The target is a RING-type E3 ubiquitin transferase from Emiliania huxleyi, possibly a single domain of it.

Target sequence: PELLEQLQCPLSLDFMKDPVMAASGQTYERAAIEKWLAMGKRTDPMSGQQLEHTDLVPNVLVRSL

Starting nanobody binder, numbered sequentially along the chain: QVKLQQSGGGLVQPGGSLRLSCAASESFFSNDPLGWYRQAPGNQRELVATILPGDATMYADSVKGRFTISRDNAKNTVYLQMNNLEPGDTAVYYCNLLRSLGGGRYRSYWGQGTQVTVSS

Folding the sequences together gives this model.
């Protein structure tokens, strides 16, 4: 219940199937954050913080939950 | 608890326009993501549009250029302006709000659904 609520992506507004961490430290659904970056955006969608890089790292802790 | 009340749907001809509204029972927090989903019979629900803090927006490819999400924080209302509607846009549309619980956790709230029908 509580852990399932932590698995929702603020971009897709849905359960994350492939959680990845952006340079900001925020976790998103891969498809959603990739779409954000493909639009040319270089900021963190939730905070507006400029991203140092666009690499996405699988968040294995969230995925194992 | 946040209650979301939707309005603005209906029957429209192809090429027509509709504006969907979703009014919240409480003020939006500045960091609440808001969005619209749709679901046609026999299909999985599809995210149509998201509006984020700072009013950044994202759209499904199928509606880009035709639909616009916006919000009015003074009225606690999020909108979906739908232009150049096509029969494929026929669906029940749902608004959604994510309320942060802290620590990267969210509580999801959904509107009751609004039918949009586009028929020739």
């Amino acid at each position: 219940p509580e852990l399932l609520e932590q698995l929702q992506c603020p971009l897709s507004l849905d359960f994350m199937k492939d959680p990845v961490m952006a340079a900001s430290g925020q976790t998103y659904e891969r498809a959603a954050i990739e779409k954000w970056l493909a639009m040319g955006k270089r900021t963190d969608p939730m905070s507006g913080q400029q991203l140092e890089h666009t690499d996405l790292v699988p968040n294995v802790l969230v995925r194992s939950l | 608890q946040v209650k979301l009340q939707q309005s603005g749907g209906g029957l429209v001809q192809p090429g027509g326009s509709l504006r969907l509204s979703c009014a919240a029972s409480e003020s939006f927090f500045s960091n609440d993501p808001l969005g619209w989903y749709r679901q046609a019979p026999g299909n999985q629900r599809e995210l149509v549009a998201t509006i984020l803090p700072g009013d950044a927006t994202m759209y499904a490819d199928s509606v880009k250029g035709r639909f616009t999400i916006s919000r009015d924080n003074a009225k606690n209302t999020v909108y979906l302006q739908m232009n150049n509607l096509e029969p494929g846009d026929t669906a029940v549309y749902y608004c959604n709000l994510l309320r942060s619980l802290g620590g990267g956790r969210y509580r999801s709230y959904w509107g009751q659904g609004t039918q949009v029908t586009v028929s020739s």

All structures and effects on binding here are computed, and none has been tested by experiment.

The first mutant is Leu98Phe + Leu101Phe, both in CDR3. Leu98 rests against target Gln8 and Leu13, while Leu101 only grazes target Glu5. Evaluated for its effect on binding, the pair is predicted to be unfavorable. The model cannot place this mutant reliably. A rigid ring may be too bulky at 98, but either mutation could be responsible.

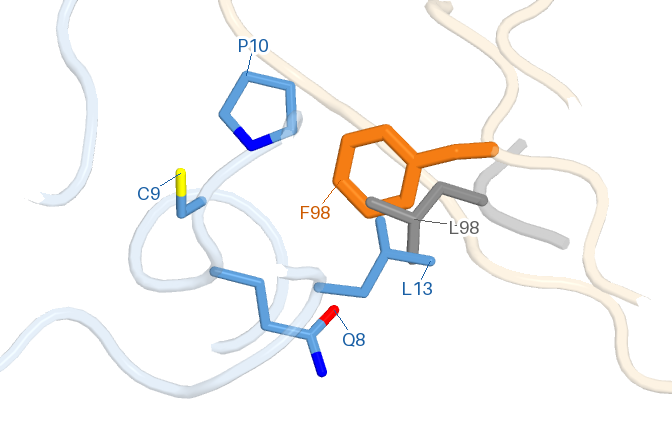
Leu98Phe beside target Gln8, Cys9, Pro10 and Leu13, with the old side chain gray, the new one orange and target residues blue. Only one of the repeated predictions is pictured each time, with dashes for its possible hydrogen bonds; a bond that most other predictions lack is treated as absent in the text.

Pro53Ser + Tyr106Ser changes a CDR2 proline lying against target Met46 and a CDR3 tyrosine lying against target Pro10. With these mutations, the binder is expected to bind less tightly. No dependable binding mode emerges. Two small polar serines probably cover these nonpolar target side chains less well than the rings do.

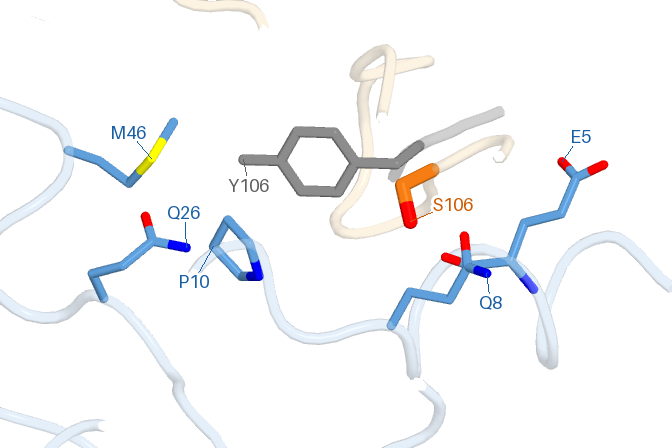
Tyr106Ser, overlaid on the earlier pose, with target Glu5, Gln8, Pro10, Gln26 and Met46.

Tyr106Val changes the binder's contact with target Pro10 on its own. The predicted effect on binding is strongly detrimental, and the binder's position becomes uncertain. Valine is hydrophobic but short and branched, which suggests that this site needs the reach or flat face of an aromatic ring.

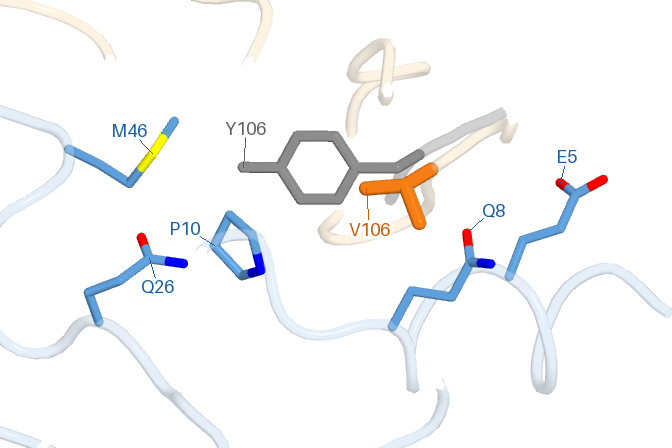
Tyr106Val, overlaid on the earlier pose, with target Glu5, Gln8, Pro10, Gln26 and Met46.

Thr50Tyr replaces a CDR2 residue that hydrogen-bonds to the backbone of target Leu11 and touches target Leu13. On a quick pass, the prediction is that it hurts binding badly. The modeled complex is unreliable. Threonine holds its hydroxyl close to the main chain, and the much longer tyrosine probably cannot make the same bond or fit the same space.

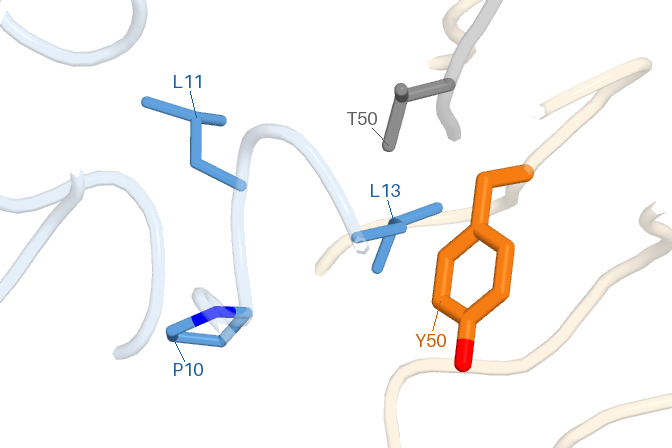
Thr50Tyr with target Pro10, Leu11 and Leu13.

Next is Leu34Tyr + Leu52Tyr. Leu34 in CDR1 makes only glancing contact with target Leu13, while Leu52 in CDR2 nestles against target Leu11, Trp36 and Pro45. The computed call on binding is unfavorable, with no trustworthy pose to inspect. Tyrosine might crowd the hollow around 52 or disturb the nanobody's own packing at 34.

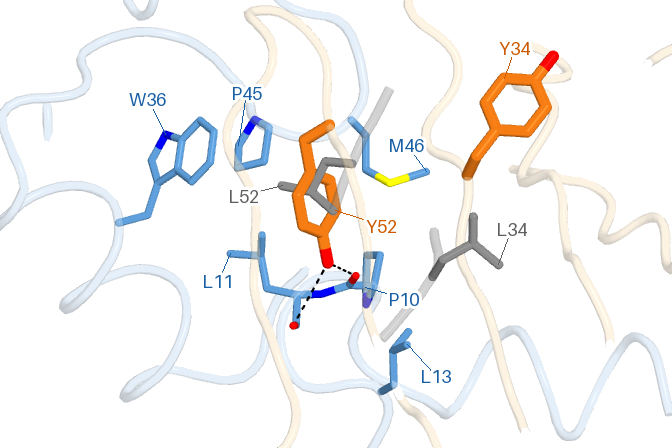
Leu52Tyr and Leu34Tyr with target Pro10, Leu11, Leu13, Trp36, Pro45 and Met46.

Asp55Gly + Ser100Ile alters a CDR2 and a CDR3 residue, neither in steady contact with the target. With this pair, the binder is expected to bind far less tightly. It finds no convincing placement, and direct contacts do not explain the loss. A change in loop shape is one possibility.

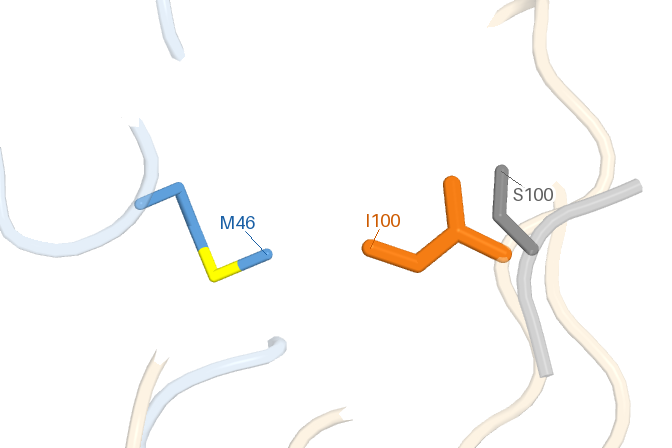
Ser100Ile, overlaid on the earlier pose, with target Met46.

Pro53Glu changes only the binder proline that leans on target Met46. Its modeled effect on binding is very detrimental, and the docking is again uncertain. A charged carboxylate is likely a poor neighbor for methionine, and CDR2 may also miss the stiffness that proline provides.

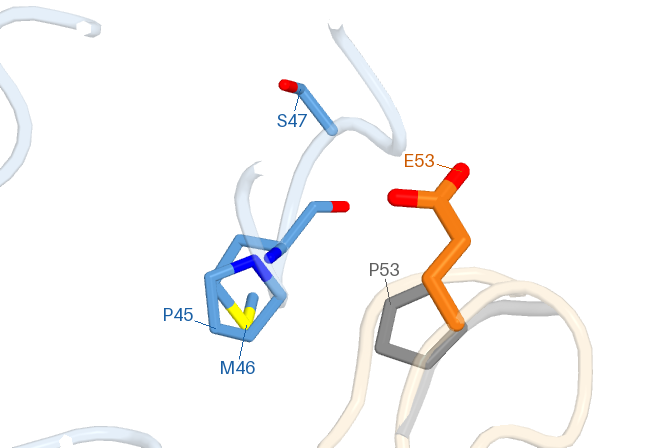
Pro53Glu, overlaid on the earlier pose, with target Pro45, Met46 and Ser47.

Ser108Lys lengthens a CDR3 residue that just brushes target Gln8. In the model, it seems to help binding. Lys108 hydrogen-bonds to target Gln8 and forms a salt bridge with target Asp14, so the gain probably comes from reaching polar partners too distant for serine. This mutant becomes the working design.

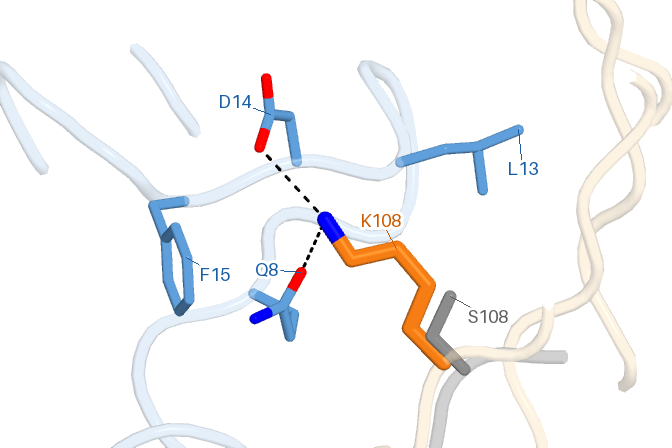
Ser108Lys with target Gln8, Leu13, Asp14 and Phe15.

Gly104Tyr + Tyr106Trp makes two changes in CDR3. Gly104 has no lasting target contact, and Tyr106 now lies against target Gln8 and Pro10. The predicted verdict on binding is favorable. Tyr104 hydrogen-bonds to the backbone of target Ser24 and lies along target Gly25 and Gln26, while Trp106 meets target Met46. The larger rings plausibly extend the interface, though their shares of the gain cannot be separated. Both join the working design.

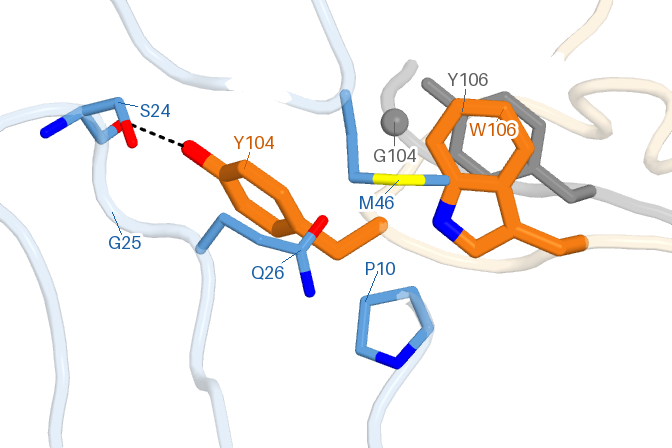
Tyr106Trp and Gly104Tyr, with the old binder overlaid on the new pose, near target Pro10, Ser24, Gly25, Gln26 and Met46.

Met58Phe + Trp106Tyr changes a CDR2 methionine that touches target Leu11, Lys35, Trp36 and Met39, and reverts the tryptophan beside target Met46. The binder is expected to bind less tightly than the working design. Phe58 keeps the methionine's partners and adds target Ala32. Tyr106 returns to target Gln8 and Pro10, with a backbone hydrogen bond to target Gln6. However, the pose shifts, and binder Tyr104 loses its bond to target Ser24. The added contacts apparently do not make up for the rearrangement, which either mutation could cause.

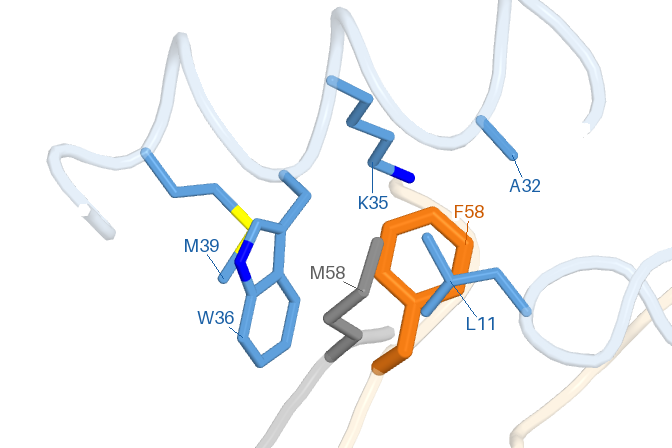
Met58Phe with target Leu11, Ala32, Lys35, Trp36 and Met39.

Lys108His replaces a lysine that, in the current working design, hydrogen-bonds to target Gln8 and lies against target Leu13. The computed effect on binding is detrimental. His108 touches target Glu5 and Leu13 but drops the bond to Gln8. The shorter, stiffer and mostly neutral side chain seems to give up that polar contact without adequate compensation.

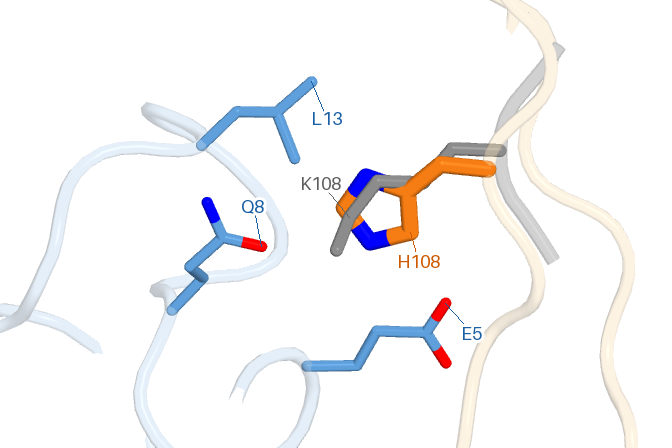
Lys108His with target Glu5, Gln8 and Leu13.

In Pro53Asn + Trp106Ser, the outgoing proline sits against target Met46 and Ser47, and the tryptophan against target Met46. A first look at the prediction suggests that binding suffers greatly. Asn53 only skims target Pro45 to Ser47, and Ser106 only skims target Glu5, Gln6 and Gln8. The pose moves, separating binder Pro33 from target Met46 and binder Leu52 from target Trp36. Stripping the nonpolar cover from target Met46 is a likely cause.

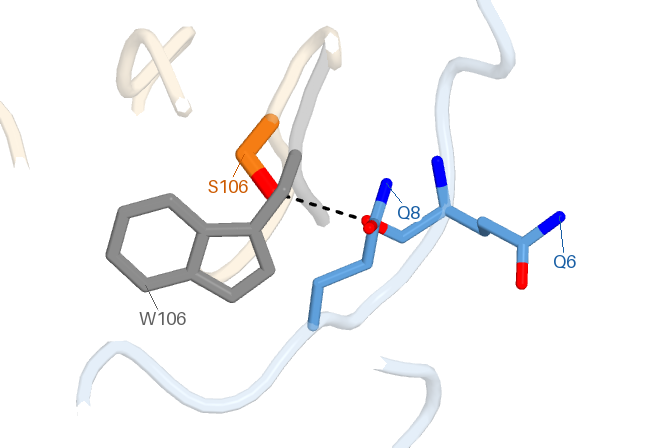
Trp106Ser, with the old binder overlaid on the new pose, near target Gln6 and Gln8.

Leu52His + Lys108Val changes the leucine against target Leu11, Trp36 and Pro45, along with the lysine at target Gln8 and Leu13. Evaluated for binding, the pair receives a favorable prediction. His52 stays against target Trp36 and Pro45 and adds a hydrogen bond to the Pro45 backbone. Val108 bonds to target Glu5 through its own backbone. Nearby, binder Pro53 moves from target Met46 toward Gly48, Ala56 reaches target Lys41, and Leu98 trades target Leu13 for Pro10.

Histidine may suit this spot because it offers both a flat face and a hydrogen bond, although neither mutation is tested alone. Lysine at 108 is evidently dispensable in this combination. Both mutations enter the working design.

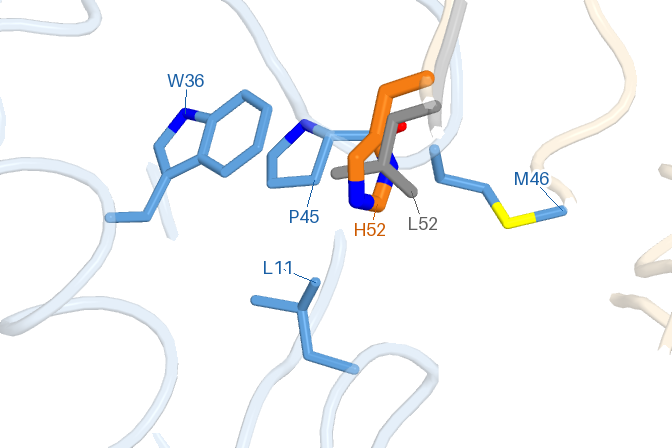
Leu52His with target Leu11, Trp36, Pro45 and Met46.

Tyr59Phe removes the hydroxyl from a CDR2 residue whose backbone hydrogen-bonds to target Lys35. The binder is expected to bind about as tightly as before. Phe59 makes the same bond, as is reasonable for a main-chain contact that does not involve the hydroxyl. The working design keeps Tyr59.

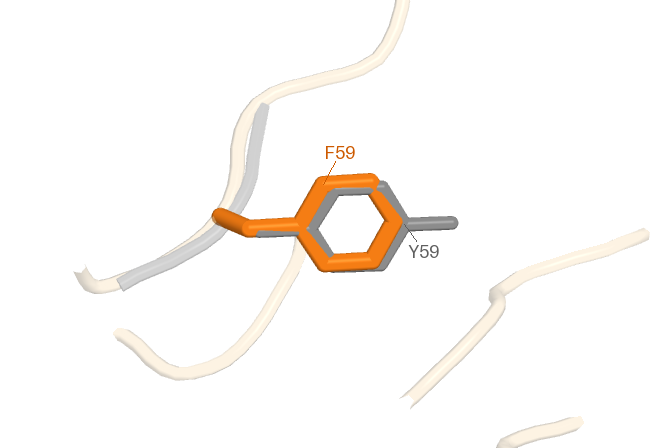
Tyr59Phe, with no target residue close enough to be drawn.

Pro33Ser + His52Tyr replaces a CDR1 proline resting on target Met46 and the histidine that contacts target Trp36 and bonds to Pro45. The predicted effect on binding is severely detrimental. Ser33 hardly reaches target Pro45, and Tyr52 lies against target Leu11 and Trp36 without the histidine's hydrogen bond. Binder Tyr37 also loses its bond to the target Leu11 backbone, though Thr57 gains one to target Lys41. Both mutations probably loosen the hold on the target's Pro45–Met46 loop.

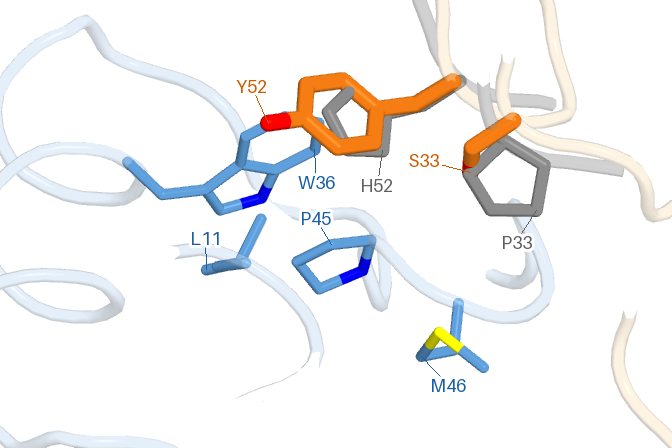
His52Tyr and Pro33Ser with target Leu11, Trp36, Pro45 and Met46.

His52Tyr + Val108Ala changes the same histidine at target Trp36 and Pro45, plus the valine whose backbone bonds to target Glu5. On a quick computational pass, it seems to hurt binding. Ala108 preserves that bond. Tyr52 touches target Leu11, Trp36 and Pro45 and hydrogen-bonds to the target backbone at Pro10 instead of Pro45. Meanwhile, binder Tyr59 and Asp61 both release target Lys35, and binder Tyr37 loses its bond to target Leu11. The longer ring may push these neighbors out of place, but a cost from the alanine cannot be excluded.

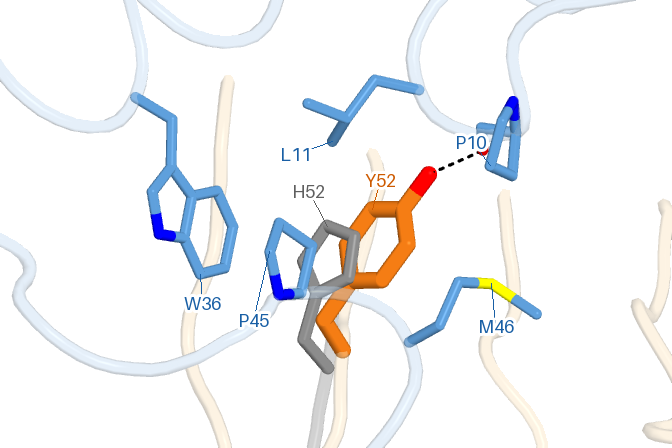
His52Tyr with target Pro10, Leu11, Trp36, Pro45 and Met46.

His52Asp + Tyr59Arg puts charges in place of the histidine at target Trp36 and Pro45 and the tyrosine bonded to target Lys35. The modeled call on binding is strongly unfavorable. Asp52 still touches target Trp36 and Pro45, but its hydrogen bond goes to target Thr43. Arg59 retains the backbone bond. With so much preserved, contacts alone do not account for the size of the loss. Burying a carboxylate beside tryptophan and proline may be costly, as may adding a positive charge near target Lys35.

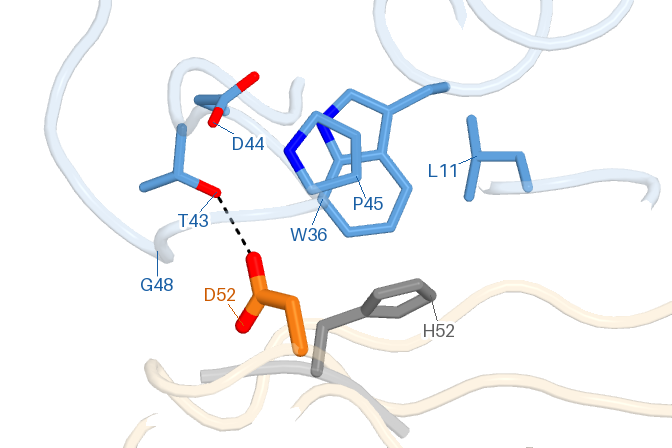
His52Asp with target Leu11, Trp36, Thr43, Asp44, Pro45 and Gly48.

Ala56Val + Asn96Met enlarges a CDR2 alanine against target Trp36 and Lys41 and a CDR3 asparagine at the fringe of target Leu13. With these mutations, weaker binding is expected. Neither new side chain gains a partner, while binder His52 loses its packing with target Pro45, and binder Tyr59 and Asp61 let go of target Lys35. The branched valine may wedge CDR2 away from the target, though Met96 could also contribute.

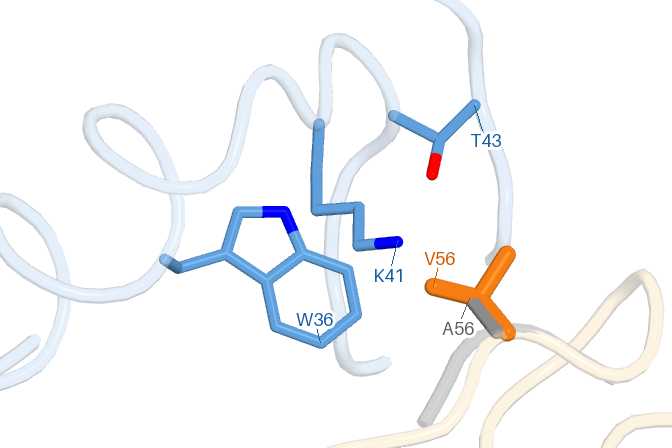
Ala56Val with target Trp36, Lys41 and Thr43.

The best design overall is the working design that carries Leu52His + Gly104Tyr + Tyr106Trp + Ser108Val. It is predicted to bind far better than the starting nanobody, and its interface is modeled with confidence.

Final sequence: QVKLQQSGGGLVQPGGSLRLSCAASESFFSNDPLGWYRQAPGNQRELVATIHPGDATMYADSVKGRFTISRDNAKNTVYLQMNNLEPGDTAVYYCNLLRSLGGYRWRVYWGQGTQVTVSS

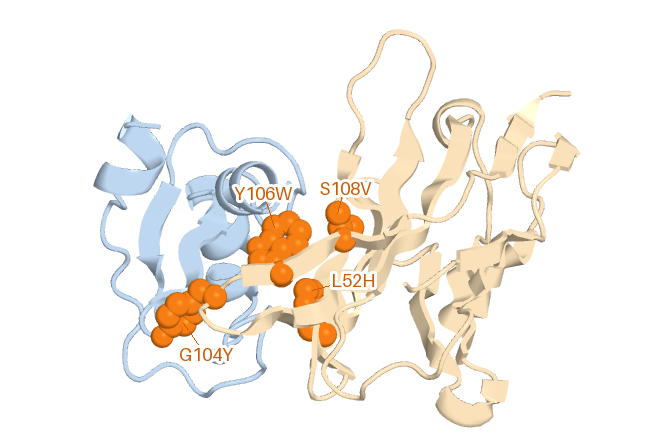
The whole final complex, with the target pale blue, the binder pale orange and side chains that differ from the start as orange spheres.

The predictions favor a binder that covers the target's exposed nonpolar residues while hydrogen-bonding to the backbone around them. In CDR3, that means a large aromatic at 106, where the final tryptophan spans target Gln8 to Pro10, Leu13 and Met46. Leu98 and Pro33 also flank target Met46, and Tyr104 extends the interface to target Ser24 through Gln26. Position 108 can work through a lysine side chain or, with valine, through its backbone. Binder Arg105 and Arg107 pair with target Glu2 and Glu5, although neither was varied.

Around target Trp36, the models favor a snug CDR2, with histidine at 52 bonding to the target Pro45 backbone, proline at 53, a small alanine at 56 and a flexible methionine at 58. Target Lys35 is held by binder Asp61 and the backbone of 59, where tyrosine and phenylalanine serve about equally. Framework Tyr37, Arg45 and Trp110 meet the target's Leu11–Leu13 stretch.

The clearest things to avoid, each predicted to be harmful on its own, are valine at 106, tyrosine at 50, glutamate at 53 and histidine in place of lysine at 108. Tyrosine or aspartate at 52, serine at 33 or 106, and extra bulk at 56, 58 or 98 also look unfavorable, but that evidence comes only from paired mutations.